# A nanobody against a Hoeflea response regulator receiver domain

The binder covers a surface near the target's C-terminus, where a short strand and the helical turn before it lie beside a long, alanine-rich helix. The target is a response regulator receiver domain protein from Hoeflea, and the binder is a nanobody. Nothing here is measured in a lab: structures and effects on binding alike are computed.

Target sequence: MHHQTGSILVLEDQPLIALDLEELLSGAGFDNLTLLSSCAEAESWLKSNRPDAAILDINLRDGECTEVAHILAARSIPFIIHSGNLKAEADSVFLRGTWIAKPAQPHALLTALHISLAASEAARSD

Starting nanobody: DVQLQESGGGLVQAGGSLRLSCAASGSILSFNPLGWWRQAPGKEREFVARILNYEDTVLADSVKGRFTISIDSAENTLALQMNRLKPEDTAVYYCFAIGNGVYWGQGTQVTVSS

Structure prediction before any mutation:
């Protein structure tokens, strides 16, 4: 795939990490990015918008983004958890997503995103 | 480091069956999701199947109704049961597993003769 037409929600409150993610995703051909820095912003944005996939840090300044994960799961929107937290200690709703621990290896996030989008596309073609 | 090893590939006639297995160097249940991609000669890799949370399965349209993905906890393997094989299923099949990163096996050749 040379060009990626999907819309990606990125939820990250550390500015340098958000810039790194934006550069990584844009460099891979994802040109439709929405970067938000709080759980409240993401919840509000999801009321009127639907991304094709999301990358979430689950511990932000305004708490755990458990409700964001519930919204994404209920809408069958794939999401990647990009977190420094231990997977075993996470709220069970986050297990509905693909877990990539911080710090991520180069390309791990991109590959997980491509797998998630491919699986979501296959599921919708039913 | 995580290592994945596929087995069960081979030559089979159209209409036949094969069962692929993917073993991990650690517990297979430490990964989520797990799945299979394939690459036919001269083509890009394509999604085949994945299993999320050890129960939520998705298969590509081209293999729905013929392939089944499962985890065998007793054998500590990911499996792909491939029935009613067609020549267009000929490819190298790669297992993948997601944990701290994304891991791929070296691939196993499946060849379906007409």
């Amino acid at each position: 795939m040379h060009h990626q037409t999907g819309s990606i929600l990125v939820l990250e409150d550390q500015p340098l990490i958000a810039l790194d993610l934006e550069e990584l995703l844009s460099g891979a051909g994802f040109d439709n990015l929405t970067l938000l820095s709080s759980c409240a912003e993401a919840e509000s944005w999801l009321k009127s918008n639907r991304p094709d996939a999301a990358i979430l840090d689950i511990n932000l300044r305004d708490g755990e983004c458990t409700e964001v994960a519930h919204i994404l799961a209920a809408r069958s929107i794939p999401f990647i958890i990009h977190s420094g937290n231990l997977k075993a200690e996470a709220d069970s709703v986050f297990l509905r997503g693909t877990w990539i621990a911080k710090p991520a290896q180069p390309h791990a996030l991109l590959t997980a995103l491509h797998i998630s989008l491919a699986a979501s596309e296959a599921a919708r073609s039913d | 480091d995580v290592q994945l090893q596929e087995s069960g590939g081979g030559l089979v006639q159209a209409g036949g069956s094969l069962r692929l297995s993917c073993a991990a160097s650690g517990s297979i249940l430490s990964f989520n999701p797990l799945g299979w991609w394939r690459q036919a000669p001269g083509k890009e890799r394509e999604f085949v199947a994945r299993i999320l949370n050890y129960e939520d399965t998705v298969l590509a349209d081209s293999v729905k109704g013929r392939f089944t993905i499962s985890i065998d906890s007793a054998e500590n393997t990911l499996a792909l049961q491939m029935n009613r094989l067609k020549p267009e299923d000929t490819a190298v099949y790669y297992c993948f597993a997601i944990g701290n990163g994304v891991y791929w096996g070296q691939g196993t050749q499946v060849t379906v003769s007409s």

Numbering runs sequentially along each chain and follows no antibody scheme. Every change is in the binder, and each variant is compared with the baseline, the best design up to that point.

## Arginine 50 to aspartate, asparagine 53 to glutamine

In the binder's CDR2, Arg50 rests against target Ala119, and Asn53 hydrogen-bonds to the backbone of target Leu95. With both changed, predicted binding is greatly diminished. The model cannot place the variant reliably, so the charge reversal and the longer amide remain equally suspect.

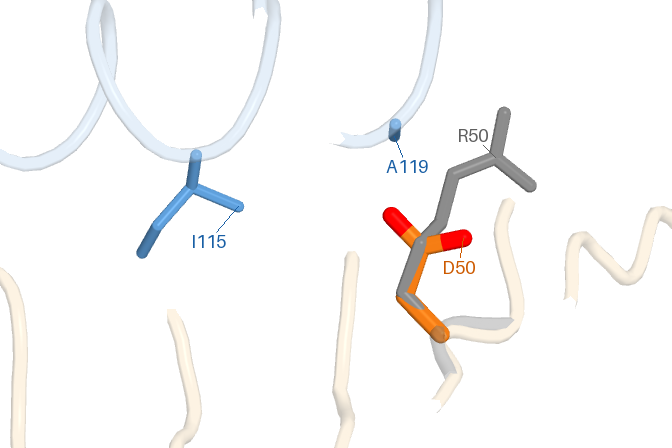
Arginine 50 to aspartate, overlaid on the earlier pose near target Ile115 and Ala119, with the old side chain gray, the new one orange and target residues blue. Only one of the repeated predictions is pictured each time, with dashes for its possible hydrogen bonds; the discussion ignores those that don't recur across predictions.

## Asparagine 53 to serine, glycine 101 to aspartate

Asn53 bonds to the target's Leu95 backbone, while Gly101 in CDR3 grazes target Ile100 and Ala108. These changes increase the predicted affinity, and the variant becomes the baseline.

Ser53 makes no lasting contact, and Asp101 only brushes target Gln105, His107 and Ala108. Elsewhere, the binder's Ser30 backbone bonds to target Lys87, and its Trp104 meets target Ile115. The gain may come from a resettled interface, and neither change can take sole credit.

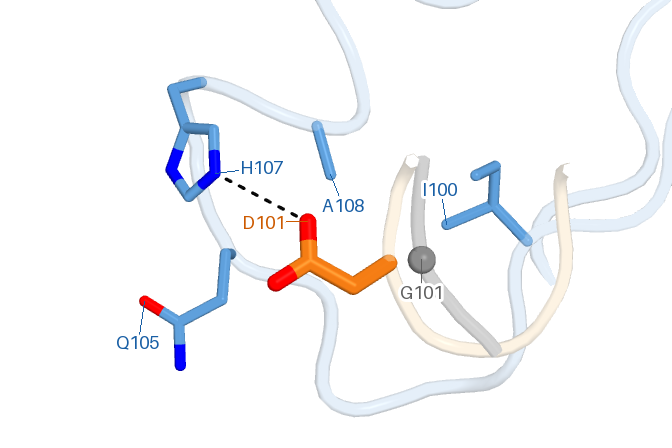
Glycine 101 to aspartate, with target Ile100, Gln105, His107 and Ala108.

## Leucine 52 to tryptophan, glycine 99 to tyrosine

Leu52 in CDR2 lies against target Arg96, and Gly99 in CDR3 skims target Trp99 and Ile100. The variant is predicted to be strongly affinity-lowering. No dependable complex emerges, perhaps because one or both rings crowd the target's strand.

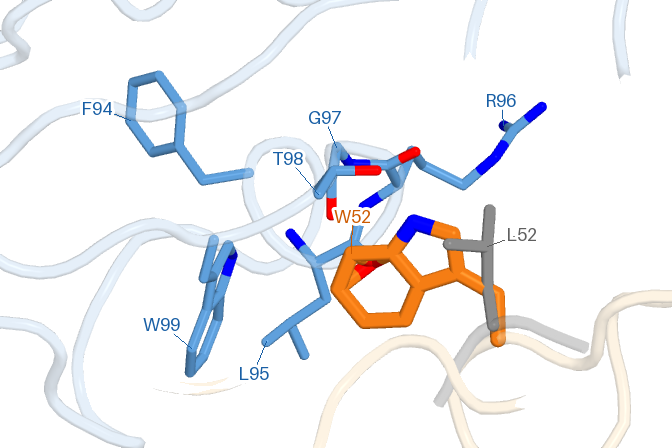
Leucine 52 to tryptophan, with target residues Phe94 through Trp99.

## Phenylalanine 31 to leucine, phenylalanine 96 to asparagine

Phe31 in CDR1 hardly reaches target Lys87, whereas Phe96 in CDR3 sits on target Ile115. Next to the baseline, the variant is expected to bind far worse, and its placement is uncertain. A small polar amide is a poor partner for isoleucine, although the change at 31 may also contribute.

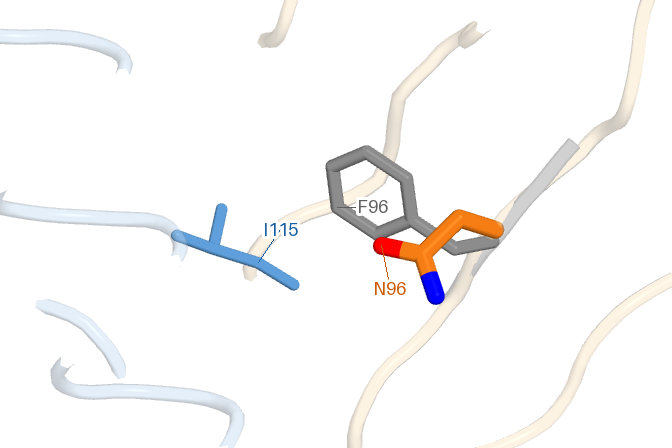
Phenylalanine 96 to asparagine, with target Ile115.

## Proline 33 to asparagine

Pro33 in CDR1 packs against target Thr98. With asparagine here, predicted binding is enhanced, and the change is carried forward.

Asn33 keeps the packing and adds a hydrogen bond to Thr98, which proline's ring cannot offer and which likely helps. The binder's Asn32 trades a bond to the target's Leu95 backbone for one to the Trp99 backbone, and also packs on that tryptophan. Binder Ser53 settles against target Leu95, while the Ser30 bond to target Lys87 disappears.

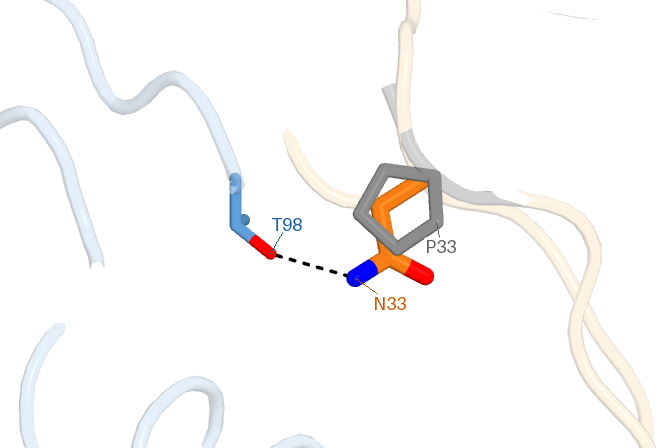
Proline 33 to asparagine, with target Thr98.

## Asparagine 33 to leucine, serine 53 to glycine

Asn33 bonds to and packs on target Thr98, and Ser53 lies on target Leu95 and bonds to its backbone. The changes decrease the modelled affinity.

Leu33 still touches Thr98, Gly53 scarcely reaches Leu95, and neither hydrogen-bonds. Binder Ile98 also leaves target Thr98 and Ala112. Losing the polar side chains is a plausible cause, with each one's share unknown.

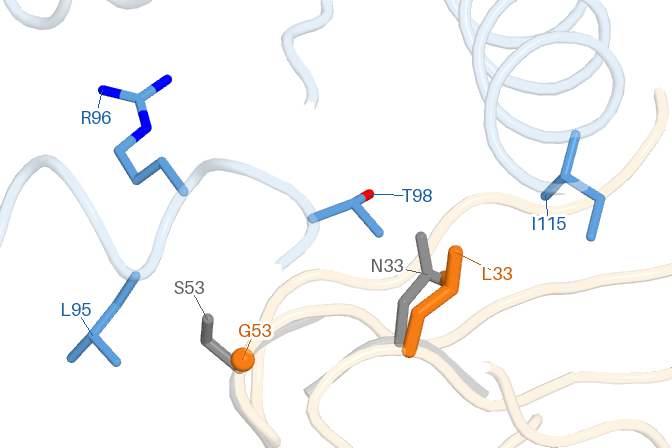
Asparagine 33 to leucine and serine 53 to glycine, with target Leu95, Arg96, Thr98 and Ile115.

## Asparagine 100 to tryptophan

Asn100 in CDR3 has only glancing contact with target Ala104, Gln105 and Ala108. Tryptophan here is computed to be affinity-lowering. It packs against target Ala101, but that contact apparently does not repay the cost of fitting a large ring beside the strand.

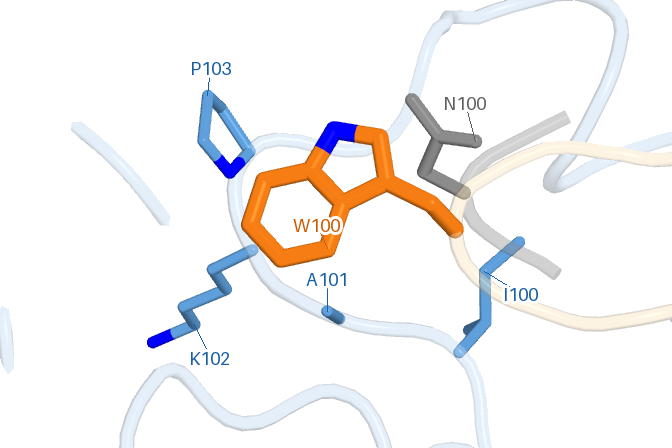
Asparagine 100 to tryptophan, with target Ile100, Ala101, Lys102 and Pro103.

## Leucine 52 to phenylalanine, aspartate 101 to glutamate

Leu52 leans on target Arg96. In the current baseline, Asp101 packs against target Gln105 and hydrogen-bonds to His107. The variant is predicted to bind far worse, with no trustworthy arrangement of the chains. Both changes preserve chemical character but add size, so fit may matter closely at one site or both.

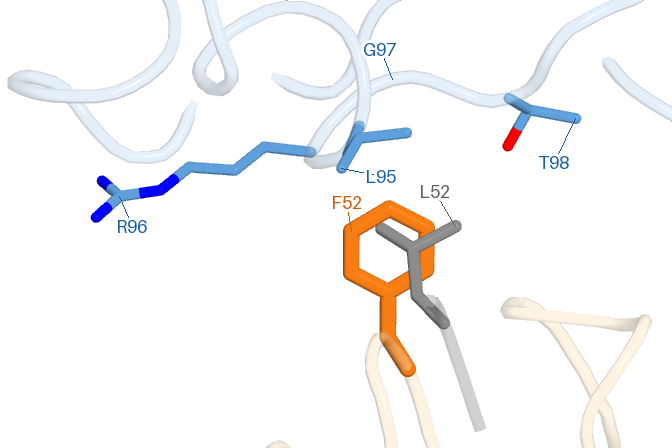
Leucine 52 to phenylalanine, with target Leu95, Arg96, Gly97 and Thr98.

## Valine 102 to alanine

Val102 in CDR3 covers target Ala108 and Thr111 on the long helix. With alanine, predicted binding is about preserved, and the baseline keeps valine.

Ala102 retains only Thr111. Binder Ile98 loses target Ala112, while binder Asp61 gains a bond to target Ser125. Valine's extra methyl groups seem to contribute little.

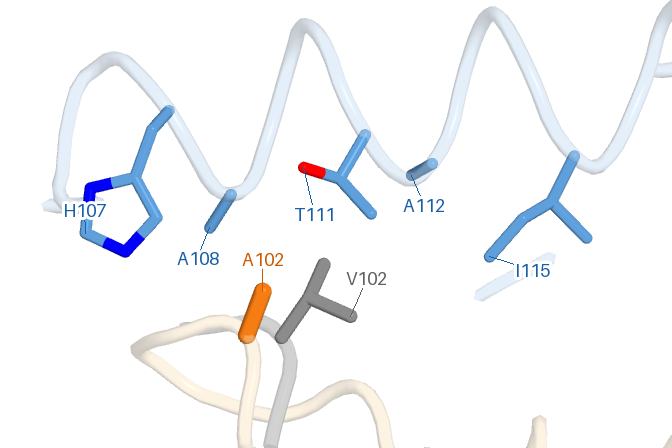
Valine 102 to alanine, with target His107, Ala108, Thr111, Ala112 and Ile115.

## Phenylalanine 96 to tryptophan, asparagine 100 to glycine

Phe96 rests on target Ile115, and Asn100 grazes target Ala104, Gln105 and Ala108. Together the changes increase the predicted affinity, and both enter the baseline.

Trp96 stays on Ile115 with a broader ring. Gly100 forms backbone-to-backbone hydrogen bonds with target Trp99 and Ala101, although binder Asn32 and Ile98 lose some packing on that strand. Glycine's flexibility and lack of a side chain probably let the backbones pair, but the two changes' contributions cannot be separated.

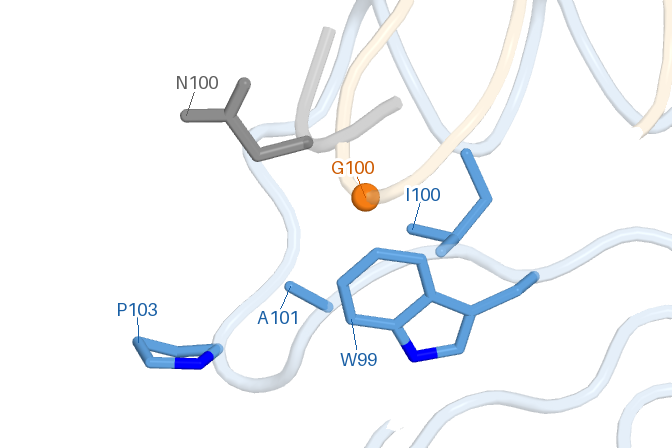
Asparagine 100 to glycine, with target Trp99, Ile100, Ala101 and Pro103.

## Glycine 100 to tryptophan

Gly100 pairs with the backbone of target Trp99 and Ala101. The tryptophan variant is predicted to be affinity-lowering.

Trp100 packs widely, on target Leu86, Trp99, Ile100 and Ala101, but keeps the backbone bond only to Ala101. Farther away, binder Trp37 loses target Ala118, and binder Lys64 no longer packs on target Asp126. The ring may shift the whole nanobody, gaining local contact at the expense of the helix.

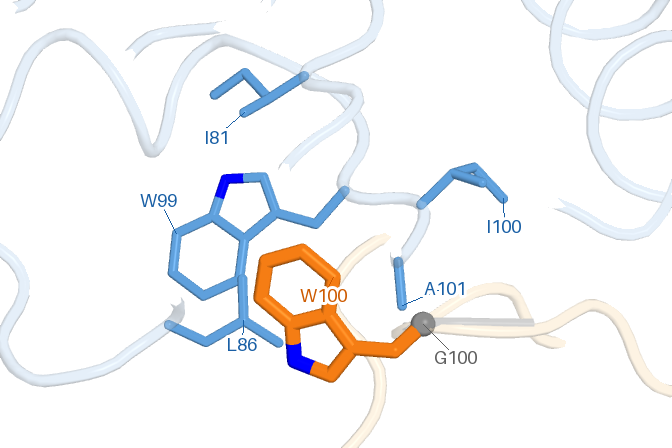
Glycine 100 to tryptophan, with target Ile81, Leu86, Trp99, Ile100 and Ala101.

## Arginine 50 to valine, valine 102 to arginine

Arg50 now only brushes target Ala119, while Val102 sits on target Ala108 and Thr111. Against the baseline, the variant is expected to bind far worse, and the model finds no convincing complex. A long, charged side chain may not fit against the helix at 102, or Arg50 may matter more than its light contact suggests.

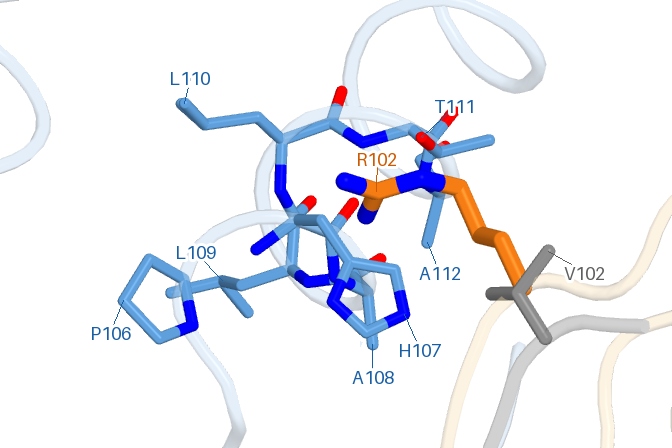
Valine 102 to arginine, overlaid on the earlier pose, with target residues Pro106 through Ala112.

## Asparagine 32 to glutamine, valine 102 to proline

Asn32 in CDR1 hydrogen-bonds to the backbone of target Gly97 and Trp99, and Val102 contacts target Ala108 and Thr111. Predicted binding is sharply diminished, leaving the pose unresolved. Glutamine could overshoot the backbone partners, and proline, which is rigid and lacks a backbone NH, could distort CDR3.

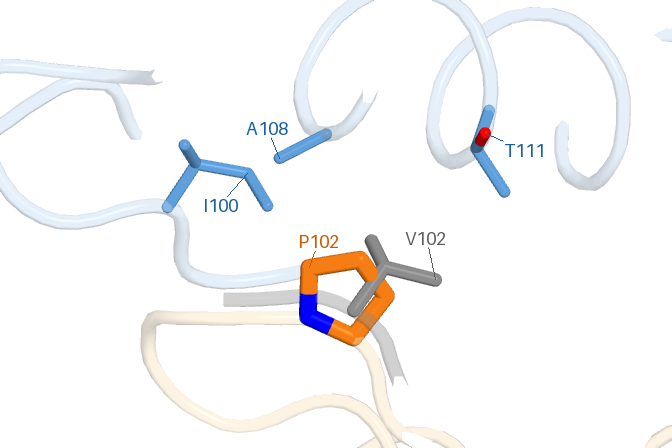
Valine 102 to proline, with target Ile100, Ala108 and Thr111.

## Glutamate 55 to valine, glycine 100 to tryptophan

Glu55 in CDR2 has no persistent target contact, while Gly100 pairs with the target's strand. The changes greatly decrease the computed affinity.

Val55 also stays clear of the target. Trp100 packs on target Ala101 without backbone pairing, and binder Trp37 and Lys64 again lose packing on target Ala118 and Asp126. The drop exceeds that for tryptophan alone, suggesting an added cost from Val55 that its contacts do not explain.

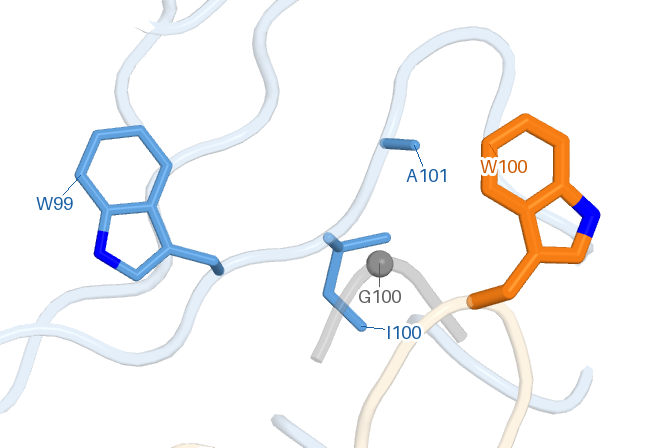
Glycine 100 to tryptophan, with target Trp99, Ile100 and Ala101.

## Leucine 52 to glutamate, glycine 99 to tryptophan

Leu52 packs against target Arg96, and Gly99 lightly touches target Trp99. The variant is modelled as strongly affinity-lowering.

Despite its opposite charge, Glu52 only grazes Arg96 and forms no salt bridge. The binder's new Trp99 lies on target Lys87, and its Lys64 loses the salt bridge to target Asp126. Lost packing at 52 or added bulk at 99 could be responsible.

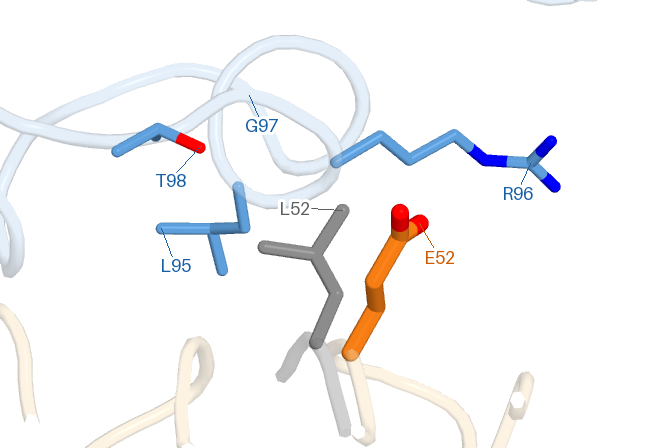
Leucine 52 to glutamate, with target Leu95, Arg96, Gly97 and Thr98.

## Serine 53 to alanine, glycine 100 to histidine

Ser53 bonds to and packs on target Leu95, and Gly100 pairs with target Trp99 and Ala101. Next to the baseline, the variant is predicted to bind worse.

Ala53, lacking the hydroxyl, hardly meets Leu95, and His100 packs on Ala101 without pairing. Binder Trp37 and Leu52 also lose target Ala118 and Arg96, respectively. Both changes remove hydrogen bonds, so either may account for the decline.

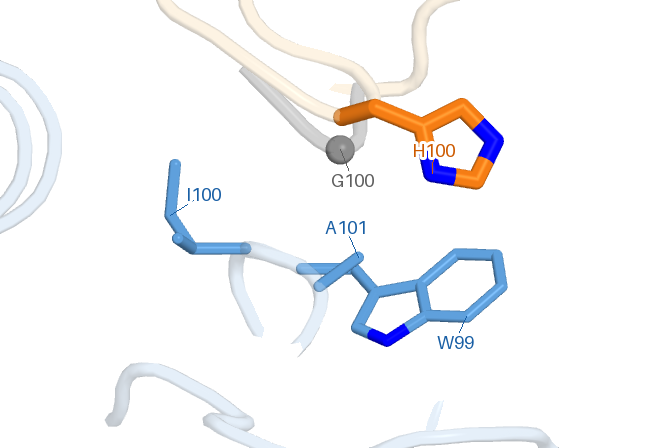
Glycine 100 to histidine, with target Trp99, Ile100 and Ala101.

## The final design

The best design carries proline 33 to asparagine, asparagine 53 to serine, phenylalanine 96 to tryptophan, asparagine 100 to glycine and glycine 101 to aspartate. It is predicted to bind far better than the starting nanobody, with a confidently modelled interface.

Final nanobody: DVQLQESGGGLVQAGGSLRLSCAASGSILSFNNLGWWRQAPGKEREFVARILSYEDTVLADSVKGRFTISIDSAENTLALQMNRLKPEDTAVYYCWAIGGDVYWGQGTQVTVSS

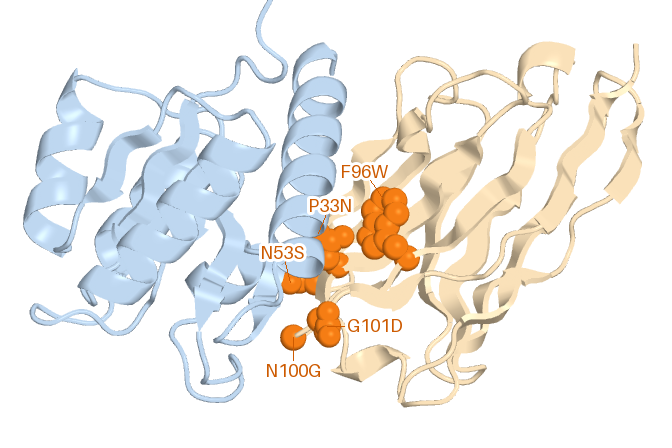
The final complex, with the target pale blue, the binder pale orange and side chains that differ from the start as orange spheres.

## What this target wants from a binder

Along the target's Leu95 to Ala101 stretch, the predictions favor compact hydrogen-bonding partners. These are binder Asn32 for the Gly97 and Trp99 backbone, Asn33 for Thr98, Ser53 for Leu95, and Gly100 for backbone pairing with Trp99 and Ala101. Binder Leu52 adds aliphatic packing on target Arg96.

On the long helix, they favor nonpolar cover. The binder needs an aromatic residue at 96 over target Ile115, with Ile98 reaching target Thr98 and Ala112, and valine or alanine at 102 against target Thr111. Framework Trp37 and Phe47, with CDR2 Val58, cover the target's helix from Ile115 to Ala123, and binder Lys64 forms a salt bridge with target Asp126. Of these, only 96 and 102 are varied, so the rest is inferred from contacts.

The clearest thing to avoid is a bulky ring at binder position 100, even when it adds contact. The predictions also disfavor aromatics at 52 or 99, loss of the Ser53 hydroxyl, replacement of Arg50, and arginine or proline at 102, though those warnings all rest on paired changes.